# Editing an antibody Fv against a Clostridium DUF2577 protein

The target is a DUF2577 domain-containing protein from Clostridium, possibly just one domain of it: MSKITELVSEFKKRDNPNMVGNILGTTLSITPLKIGILLNEVILDSSNCFLCSNLIENYKRNAVMEIKDYSVECSATDGRGDTISNIHISTKTNYDTVITFKDILKIGDIVLLIPDYTGQTFFVLDKVVI

The starting Fv, numbered sequentially along its heavy (H:) and light (L:) chains, is: VH: EVQLVQSGAEVKKPGSSVKVSCKASGGTSSNYLLSWVRQAPGQGLEWMGGYVSLFGKINYAQKFQGRVTITADESTSTAYMELSSLRSEDTAVYYCARIDLELPEDFLYPTIKKEYWGQGTLVTVSS VL: DIQMTQSPSSLSASVGDRVTITCRASQSIVYYLNWYQQKPGKAPKLLIYDADKLQSGVPSRFSGSGSGTDFTLTISSLQPEDFATYYCQQSFILPRTFGQGTKLEIK

Here is the predicted structure of the unmutated complex.
């Protein structure tokens, strides 16, 4: 038994019996939110289970987008139909943007749940790919 | 090895109640799920409700809500299911079933260590 | 409640045959589907959990597949002791619900 494993075992012996550690859950419903734990025998809902912002559908974040390796083609004519030469198109590689997240959490997704200090409330940190 | 021993067969009149016991013996896990499942003669299986030991939580199928009471006595390792207002269609074999869970220390990710079933309790409701 | 429908209701087969039993859920249960075997006068026995995971002590001739709404139990080479009734059960939400059963008879 490693020293790390032995230390973890000693902390486990001192844990408050009403505390639940980090757990994995299954997304059973999104609207309304339902997360199943313990073989889906315990259902968490919006009263005791909160999504981190990265998992909220239509969540918006300000970002700077770097666009590489793009090209612009254009042509122009004046009001007489003559081709305008020497068109200068100024581009930049960084753009202020708003990113809207879609299809983040789906039914059947496995999620990591982090309890609060009371062990009665959980935060859904992220999806876990197994 | 865990064994589940249920109370004996009962004959009841309509309108009465029955209380079936399920005693676990042998090396048992403190983290388990217990279910009550019934089977009418010649019919399939029907989940009635269950008990989650870690949280002390009891779940009931809506069909039985208000008629079924599930309890557990951890000091005697015995669970109980009481069904009230009995009808002839409640004639069935009643099973308790138990899933002992294996929980990794770093994550509460339950895997089925073993599933155990009681021998069944025949409850006959007749006038 | 999620309704579980099994097909066929009964089946006759010979020792050595490959047998397939299907189960359909009234809505997606992802992979939360269990298979049980029940012999006359006995309690059910878990064979397969989470659609395709073989329970400890169950012979490898049993296998499960499927996801969403359609699931299959396969017995690759039927043995005399496989004569029983087979039930699927969804474990996605409460209440747990079972299929109506498939009675497997040996010719």
């Amino acid at each position: 038994m490693s020293k790390i494993t032995e230390l973890v075992s000693e902390f486990k012996k001192r844990d408050n019996p009403n505390m639940v550690g980090n757990i994995l859950g299954t997304t059973l419903s999104i609207t309304p939110l339902k997360i199943g734990i313990l073989l889906n025998e315990v259902i968490l809902d919006s009263s005791n289970c909160f999504l981190c912002s990265n998992l909220i559908e239509n969540y918006k974040r300000n970002a700077v987008m770097e666009i590489k390796d793009y090209s612009v083609e254009c042509s122009a004519t004046d009001g007489r139909g003559d081709t305008i030469s020497n068109i200068h198109i100024s581009t930049k590689t960084n753009y202020d943007t708003v990113i809207t997240f879609k299809d983040i959490l789906k039914i059947g997704d496995i999620v990591l749940l982090i309890p609060d200090y009371t062990g009665q409330t959980f935060f859904v940190l992220d999806k876990v790919v197994i | 090895e865990v064994q589940l021993v249920q109370s004996g067969a009962e004959v009841k009149k309509p309108g009465s109640s029955v209380k079936v016991s399920c005693k676990a013996s042998g090396g048992t896990s403190s983290n388990y799920l217990l279910s009550w499942v019934r089977q009418a003669p010649g019919q399939g299986l029907e989940w009635m409700g269950g008990y989650v030991s870690l949280f002390g939580k009891i779940n009931y199928a809506q069909k039985f809500q208000g008629r079924v009471t599930i309890t557990a006595d951890e000091s005697t390792s015995t669970a109980y299911m009481e069904l009230s207002s009995l009808r002839s269609e409640d004639t069935a074999v009643y099973y308790c079933a138990r899933i002992d869970l294996e929980l990794p220390e770093d994550f509460l990710y339950p895997t089925i260590k073993k599933e155990y079933w009681g021998q069944g309790t025949l409850v006959t409701v007749s006038s | 409640d999620i309704q579980m429908t099994q097909s066929p209701s009964s089946l006759s087969a010979s020792v050595g045959d490959r047998v397939t039993i299907t189960c359909r859920a009234s809505q997606s249960i992802v992979y939360y589907l269990n298979w049980y075997q029940q012999k006359p006068g006995k309690a059910p026995k878990l064979l397969i959990y989470d659609a395709d995971k073989l329970q400890s002590g169950v012979p490898s001739r049993f296998s499960g597949s499927g996801s969403g709404t359609d699931f299959t139990l396969t017995i690759s080479s039927l043995q005399p002791e496989d004569f029983a009734t087979y039930y699927c059960q969804q474990s996605f939400i409460l209440p747990r619900t079972f299929g109506q059963g498939t009675k497997l008879e040996i010719k």

Every structure and every effect on binding here is a computed estimate, not a measurement.

## 1. What does H:p.Leu108Gly do?

Predicted binding stays about the same. In CDR-H3, H:Leu108 only grazes the target's Asn22, Ile23 and Leu24, and glycine still grazes the latter two. H:Leu54 gains a contact with target Asn18. The leucine side chain seems to contribute little, and the starting design remains the current lead.

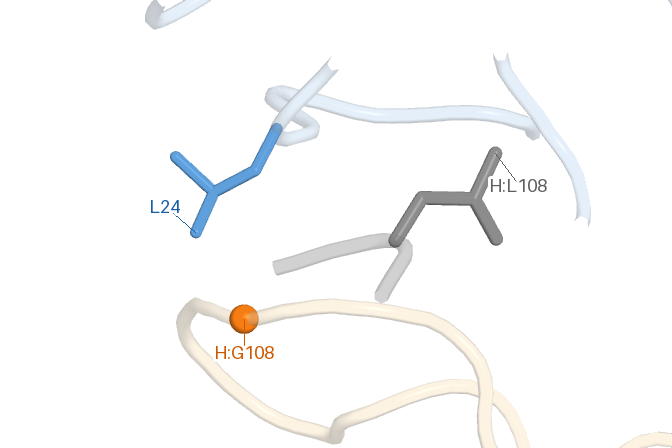
H:p.Leu108Gly near target Leu24, with the old binder laid onto the new pose, the old side chain gray, the new one orange and the target blue. Here and below, any dashes link polar atoms that lie close in one sampled model; some don't hold up in repeat predictions, and the text doesn't count them.

## 2. How does L:p.Phe92Tyr fare?

The calculation has no real preference, so the edit is dropped. L:Phe92, in CDR-L3, lies against target Leu28 and Ile107, and its backbone hydrogen-bonds to Asn40. Tyrosine keeps the Leu28 packing and bonds to that residue's backbone, but gives up the other contacts. H:Pro110 meanwhile reaches target Ile23. The gains and losses may simply cancel.

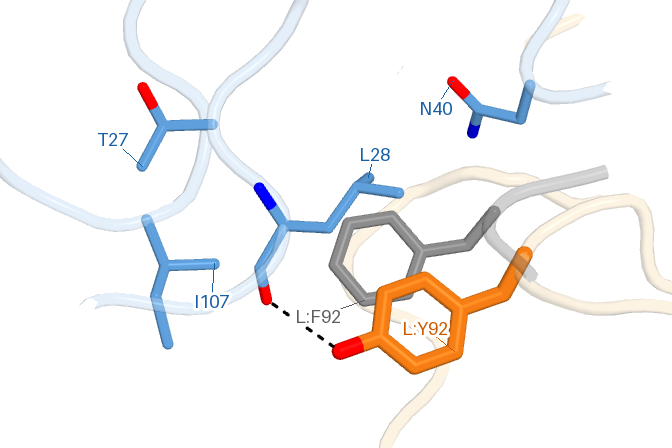
L:p.Phe92Tyr with target Thr27, Leu28, Asn40 and Ile107.

## 3. What comes of H:p.Phe55Tyr with L:p.Ser91Ala?

This design is a better predicted binder and becomes the current lead. In CDR-H2, H:Phe55 covers a hydrophobic patch of target Val20, Ile37, Leu38 and Val42, and tyrosine retains all but Ile37. In CDR-L3, residue 91 bonds to target Asn40 through its backbone, which alanine does as well as serine. L:Arg96 stops packing against target Glu41.

These contacts do not explain the gain, and neither edit can be credited alone.

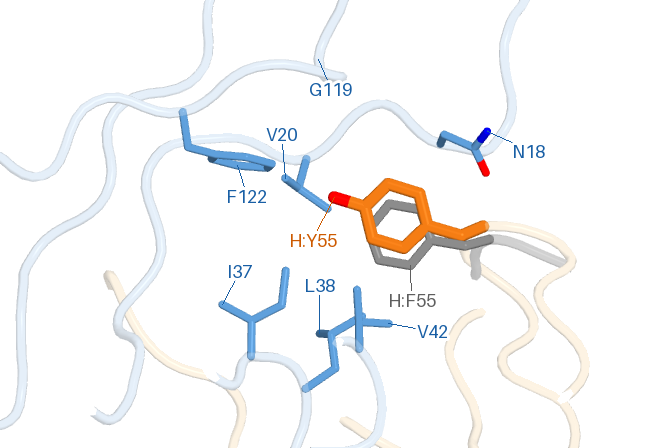
H:p.Phe55Tyr with target Asn18, Val20, Ile37, Leu38, Val42, Gly119 and Phe122.

## 4. How do H:p.Ile99Thr and H:p.Leu103Pro affect the design?

Computed binding hardly moves, and neither edit is kept. Both lie in CDR-H3. H:Ile99 rests on target Leu39, which the smaller, more polar threonine only brushes. Position 103 makes no lasting contact as leucine or proline. L:Leu94 and L:Arg96 gain packing on target Glu41, perhaps offsetting the looser fit at Leu39.

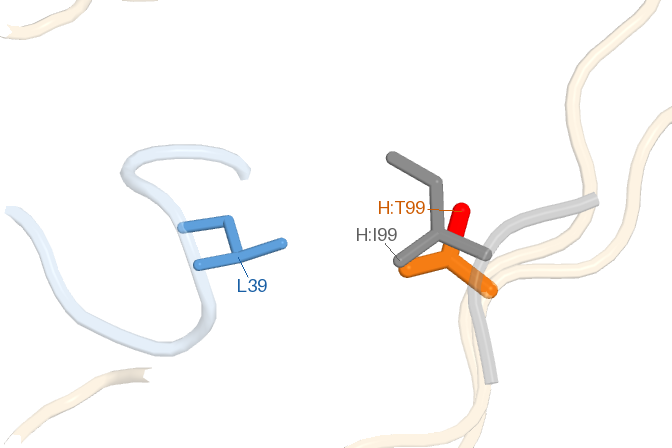
H:p.Ile99Thr beside target Leu39.

## 5. What follows from H:p.Phe107His with L:p.Leu94Tyr?

The pair is disfavored by the calculation and is discarded. In the current lead, H:Phe107 of CDR-H3 skims target Asn22, whereas histidine has no stable contact. L:Leu94 of CDR-L3 lightly touches target Asn40 and Glu41. Tyrosine packs against Glu41 and hydrogen-bonds to it, backbone included. Elsewhere, H:Leu33 and H:Ile99 lose their hold on target Leu39.

The bulky tyrosine may disturb the surrounding fit, or the more polar histidine may suit its site poorly, but the two effects cannot be separated. New hydrogen bonds do not guarantee a better prediction.

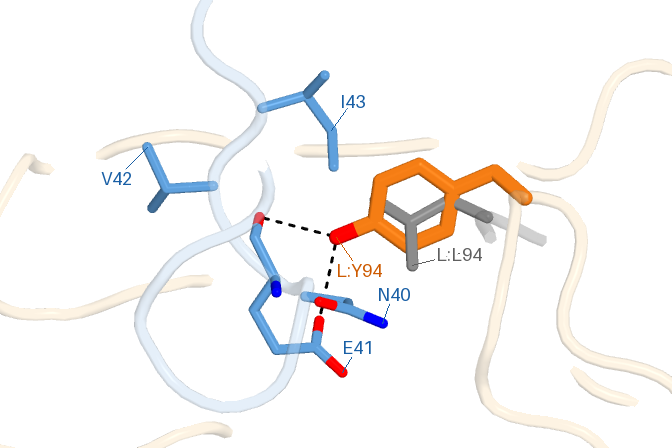
L:p.Leu94Tyr with target Asn40, Glu41, Val42 and Ile43.

## 6. What is the effect of H:p.Lys114Arg?

The design is about as likely to bind as before, by the model. Neither lysine nor arginine at this CDR-H3 position keeps contact with the target, so exchanging one positive side chain for another plausibly goes unnoticed. The current lead stands.

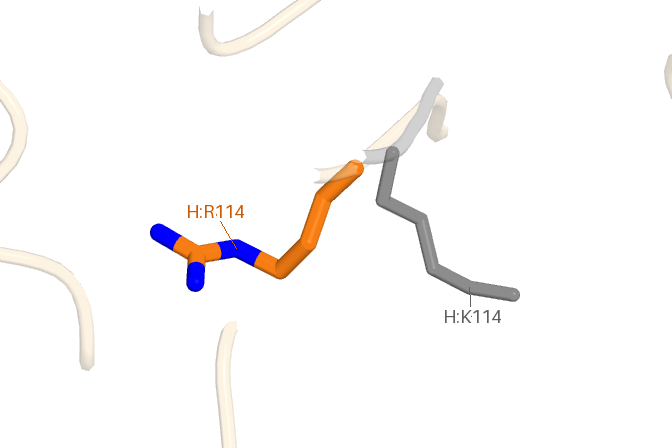
H:p.Lys114Arg, with the old binder laid onto the new pose and no target residue close enough to draw.

## 7. What happens with L:p.Arg96Ile?

Predicted binding is essentially unchanged, and arginine stays. L:Arg96, in CDR-L3, hydrogen-bonds to the backbone of target Leu39 and Asn40 and forms a salt bridge with Glu41. Isoleucine can do neither and merely brushes Glu41, while L:Leu94 gains packing there.

Charged groups pay a price for leaving water, so this polar network may be worth less overall than it appears.

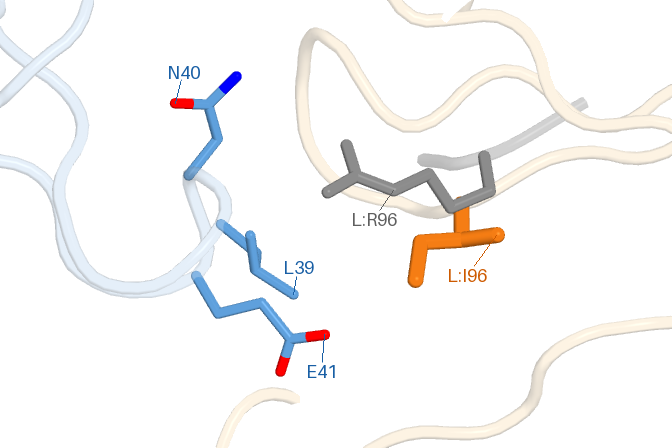
L:p.Arg96Ile with target Leu39, Asn40 and Glu41.

## 8. How does the model treat H:p.Lys57Ile with H:p.Leu108Ser?

It is neither favored nor disfavored, leaving the current lead in place. In CDR-H2, H:Lys57 just reaches target Glu41 and Val42, while isoleucine settles against the hydrophobic Val42. H:Leu108 now packs against target Asn22 and shares a backbone hydrogen bond with Leu24. Serine reduces these to glancing contacts, and L:Ala91 loses its bond to target Asn40.

The edits could offset each other, although the earlier glycine also suggests that position 108 is tolerant.

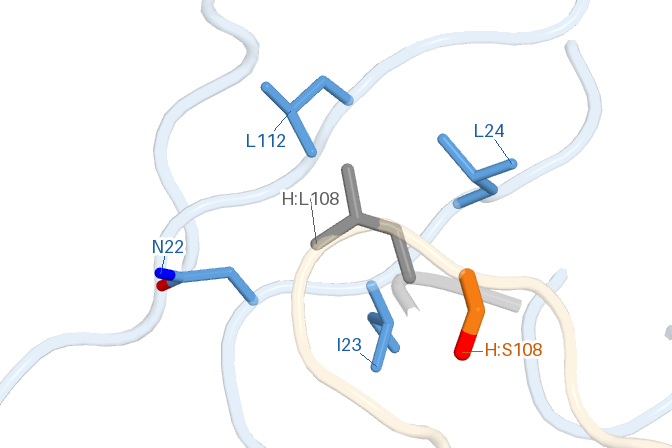
H:p.Leu108Ser with target Asn22, Ile23, Leu24 and Leu112.

## 9. Where do H:p.Leu33Val and L:p.Val30Leu take the design?

Computed binding goes up, and both edits enter the current lead. In CDR-H1, H:Leu33 touches target Leu39 and Glu41, while the shorter valine keeps only Glu41. H:Ile99 also leaves Leu39. In CDR-L1, L:Val30 sits against target Gly108, and the longer leucine meets Ile107 instead.

Isoleucine offers more hydrophobic surface than glycine, which could explain the gain, though neither edit is tested alone. Design 5 loses the same Leu39 contacts, so that loss is probably not the whole reason for its decline.

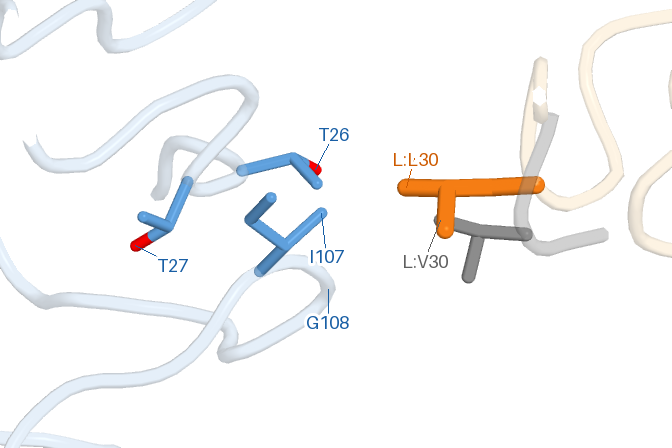
L:p.Val30Leu with target Thr26, Thr27, Ile107 and Gly108.

## 10. What results from H:p.Val33Leu with H:p.Tyr109Trp?

The prediction stays level, and neither edit is adopted. Restoring leucine at H:33 recovers target Leu39 alongside Glu41. In CDR-H3, H:Tyr109 lies on target Leu24, and the larger tryptophan extends to Gly25 and Ile110 as well.

The added contact brings no evident benefit. The result also hints that valine at H:33 is not essential, though tryptophan could be masking a cost.

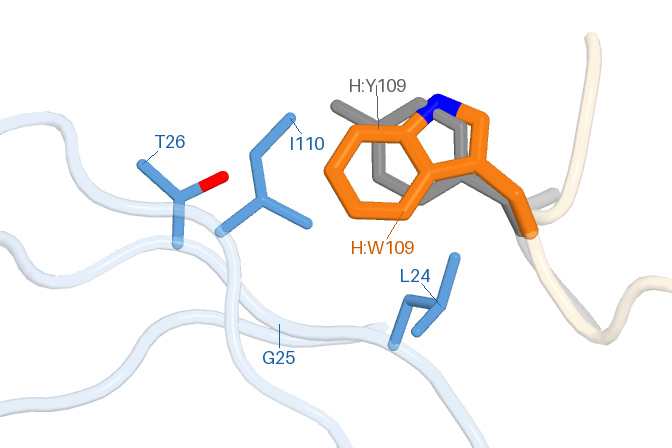
H:p.Tyr109Trp with target Leu24, Gly25, Thr26 and Ile110.

## 11. What does L:p.Ile93Leu bring?

This edit is expected to help, and the design becomes the current lead. L:Ile93, in CDR-L3, has no persistent target contact, but leucine packs against target Leu28. Neighboring L:Leu94 gains target Ile43, while H:Leu54 loses Val20.

As the only edit, it earns the credit. Leucine branches farther from the backbone than isoleucine, a shape that may let the loop sit more closely on these hydrophobic strand residues.

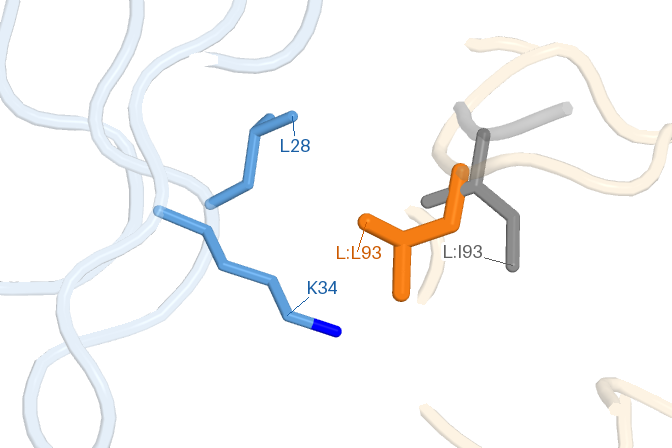
L:p.Ile93Leu with target Leu28 and Lys34.

## 12. How does H:p.Leu101Ile compare?

It is an equally good predicted binder, more or less, and is not carried forward. Both side chains pack against target Leu39 from CDR-H3, and H:Leu103 picks up target Leu38. Because leucine already reaches its partner here, rearranging the same atoms probably has little to add.

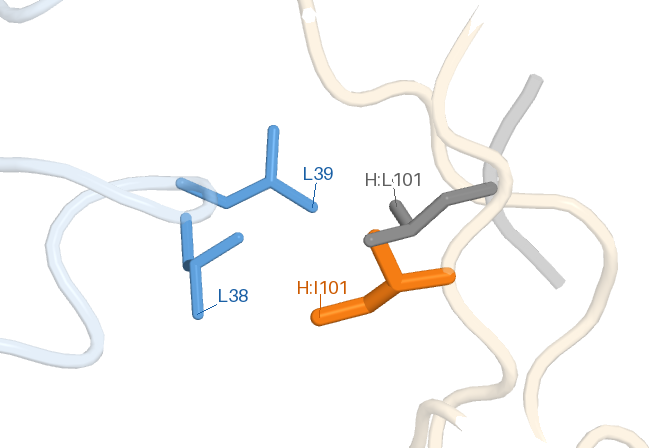
H:p.Leu101Ile with target Leu38 and Leu39.

## 13. What is the outcome of H:p.Tyr109Phe with L:p.Arg96Gly?

The design is less likely to bind, by the model, so the current lead holds. Phenylalanine keeps the tyrosine's contact with target Leu24 and adds Gly25 and Ile110. Glycine at L:96 loses the bonds to target Leu39 and Asn40 and the salt bridge to Glu41, with nothing in their place.

Glycine is the likelier cause, though it is not isolated. Since isoleucine is tolerated there without those polar contacts, the trouble may be an empty space or a more flexible loop.

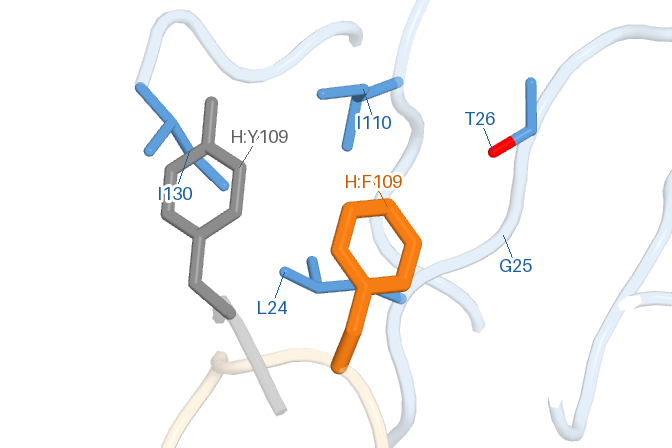
H:p.Tyr109Phe with target Leu24, Gly25, Thr26, Ile110 and Ile130.

## 14. What do H:p.Lys57Ile and H:p.Tyr109Leu do together?

Computed binding shows no clear change, and both edits are left out. Isoleucine again turns a glancing contact with target Val42 into packing. Leucine at H:109 reaches target Leu24, Gly25 and Ile110, as tryptophan and phenylalanine do. An aromatic ring therefore seems unnecessary there, and none of the designs with this wider coverage improves the prediction.

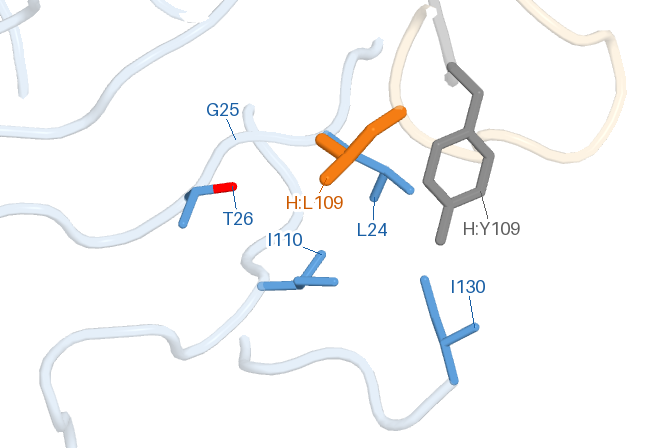
H:p.Tyr109Leu with target Leu24, Gly25, Thr26, Ile110 and Ile130.

## The resulting Fv

Design 11 is the best overall, carrying H:p.Leu33Val, H:p.Phe55Tyr, L:p.Val30Leu, L:p.Ser91Ala and L:p.Ile93Leu. It is a far better predicted binder than the start, with moderate confidence in the modelled interface.

Its sequence is: VH: EVQLVQSGAEVKKPGSSVKVSCKASGGTSSNYVLSWVRQAPGQGLEWMGGYVSLYGKINYAQKFQGRVTITADESTSTAYMELSSLRSEDTAVYYCARIDLELPEDFLYPTIKKEYWGQGTLVTVSS VL: DIQMTQSPSSLSASVGDRVTITCRASQSILYYLNWYQQKPGKAPKLLIYDADKLQSGVPSRFSGSGSGTDFTLTISSLQPEDFATYYCQQAFLLPRTFGQGTKLEIK

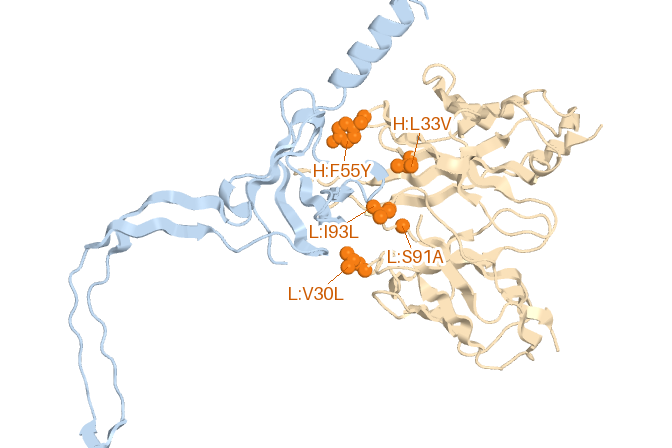
The whole final complex, with the target pale blue, the binder pale orange and side chains that differ from the start as orange spheres.

## What the predictions favor for this target

The interface centers on the target's stretch from Ile37 to Ile43. The predictions favor hydrophobic cover for its nonpolar side chains: H:Leu54, H:Tyr55 and H:Pro110 on Leu38, H:Leu101 and H:Ile112 on Leu39, and H:Val52 on Val42. The ring of H:Tyr55 also reaches target Ile37 and Phe122.

Polar partners serve the middle of that stretch. The backbones of L:Ala91 and L:Phe92 bond to target Asn40, H:Asn59 bonds to the Glu41 backbone, and L:Arg96 pairs with the Glu41 charge. Position L:96 appears to need a substantial side chain more than a charge.

Around this center, the favored designs place light-chain leucines on hydrophobic target residues: L:Leu30 on Ile107, L:Leu94 on Ile43 and, with the clearest evidence, L:Leu93 on Leu28. L:Tyr32 adds a hydrogen bond to target Thr26.

The predictions argue against pairing glycine at L:96 with phenylalanine at H:109, or tyrosine at L:94 with histidine at H:107. They show no reward for extra packing from H:57 or H:109, or for the edits tried at H:103, H:108 and H:114.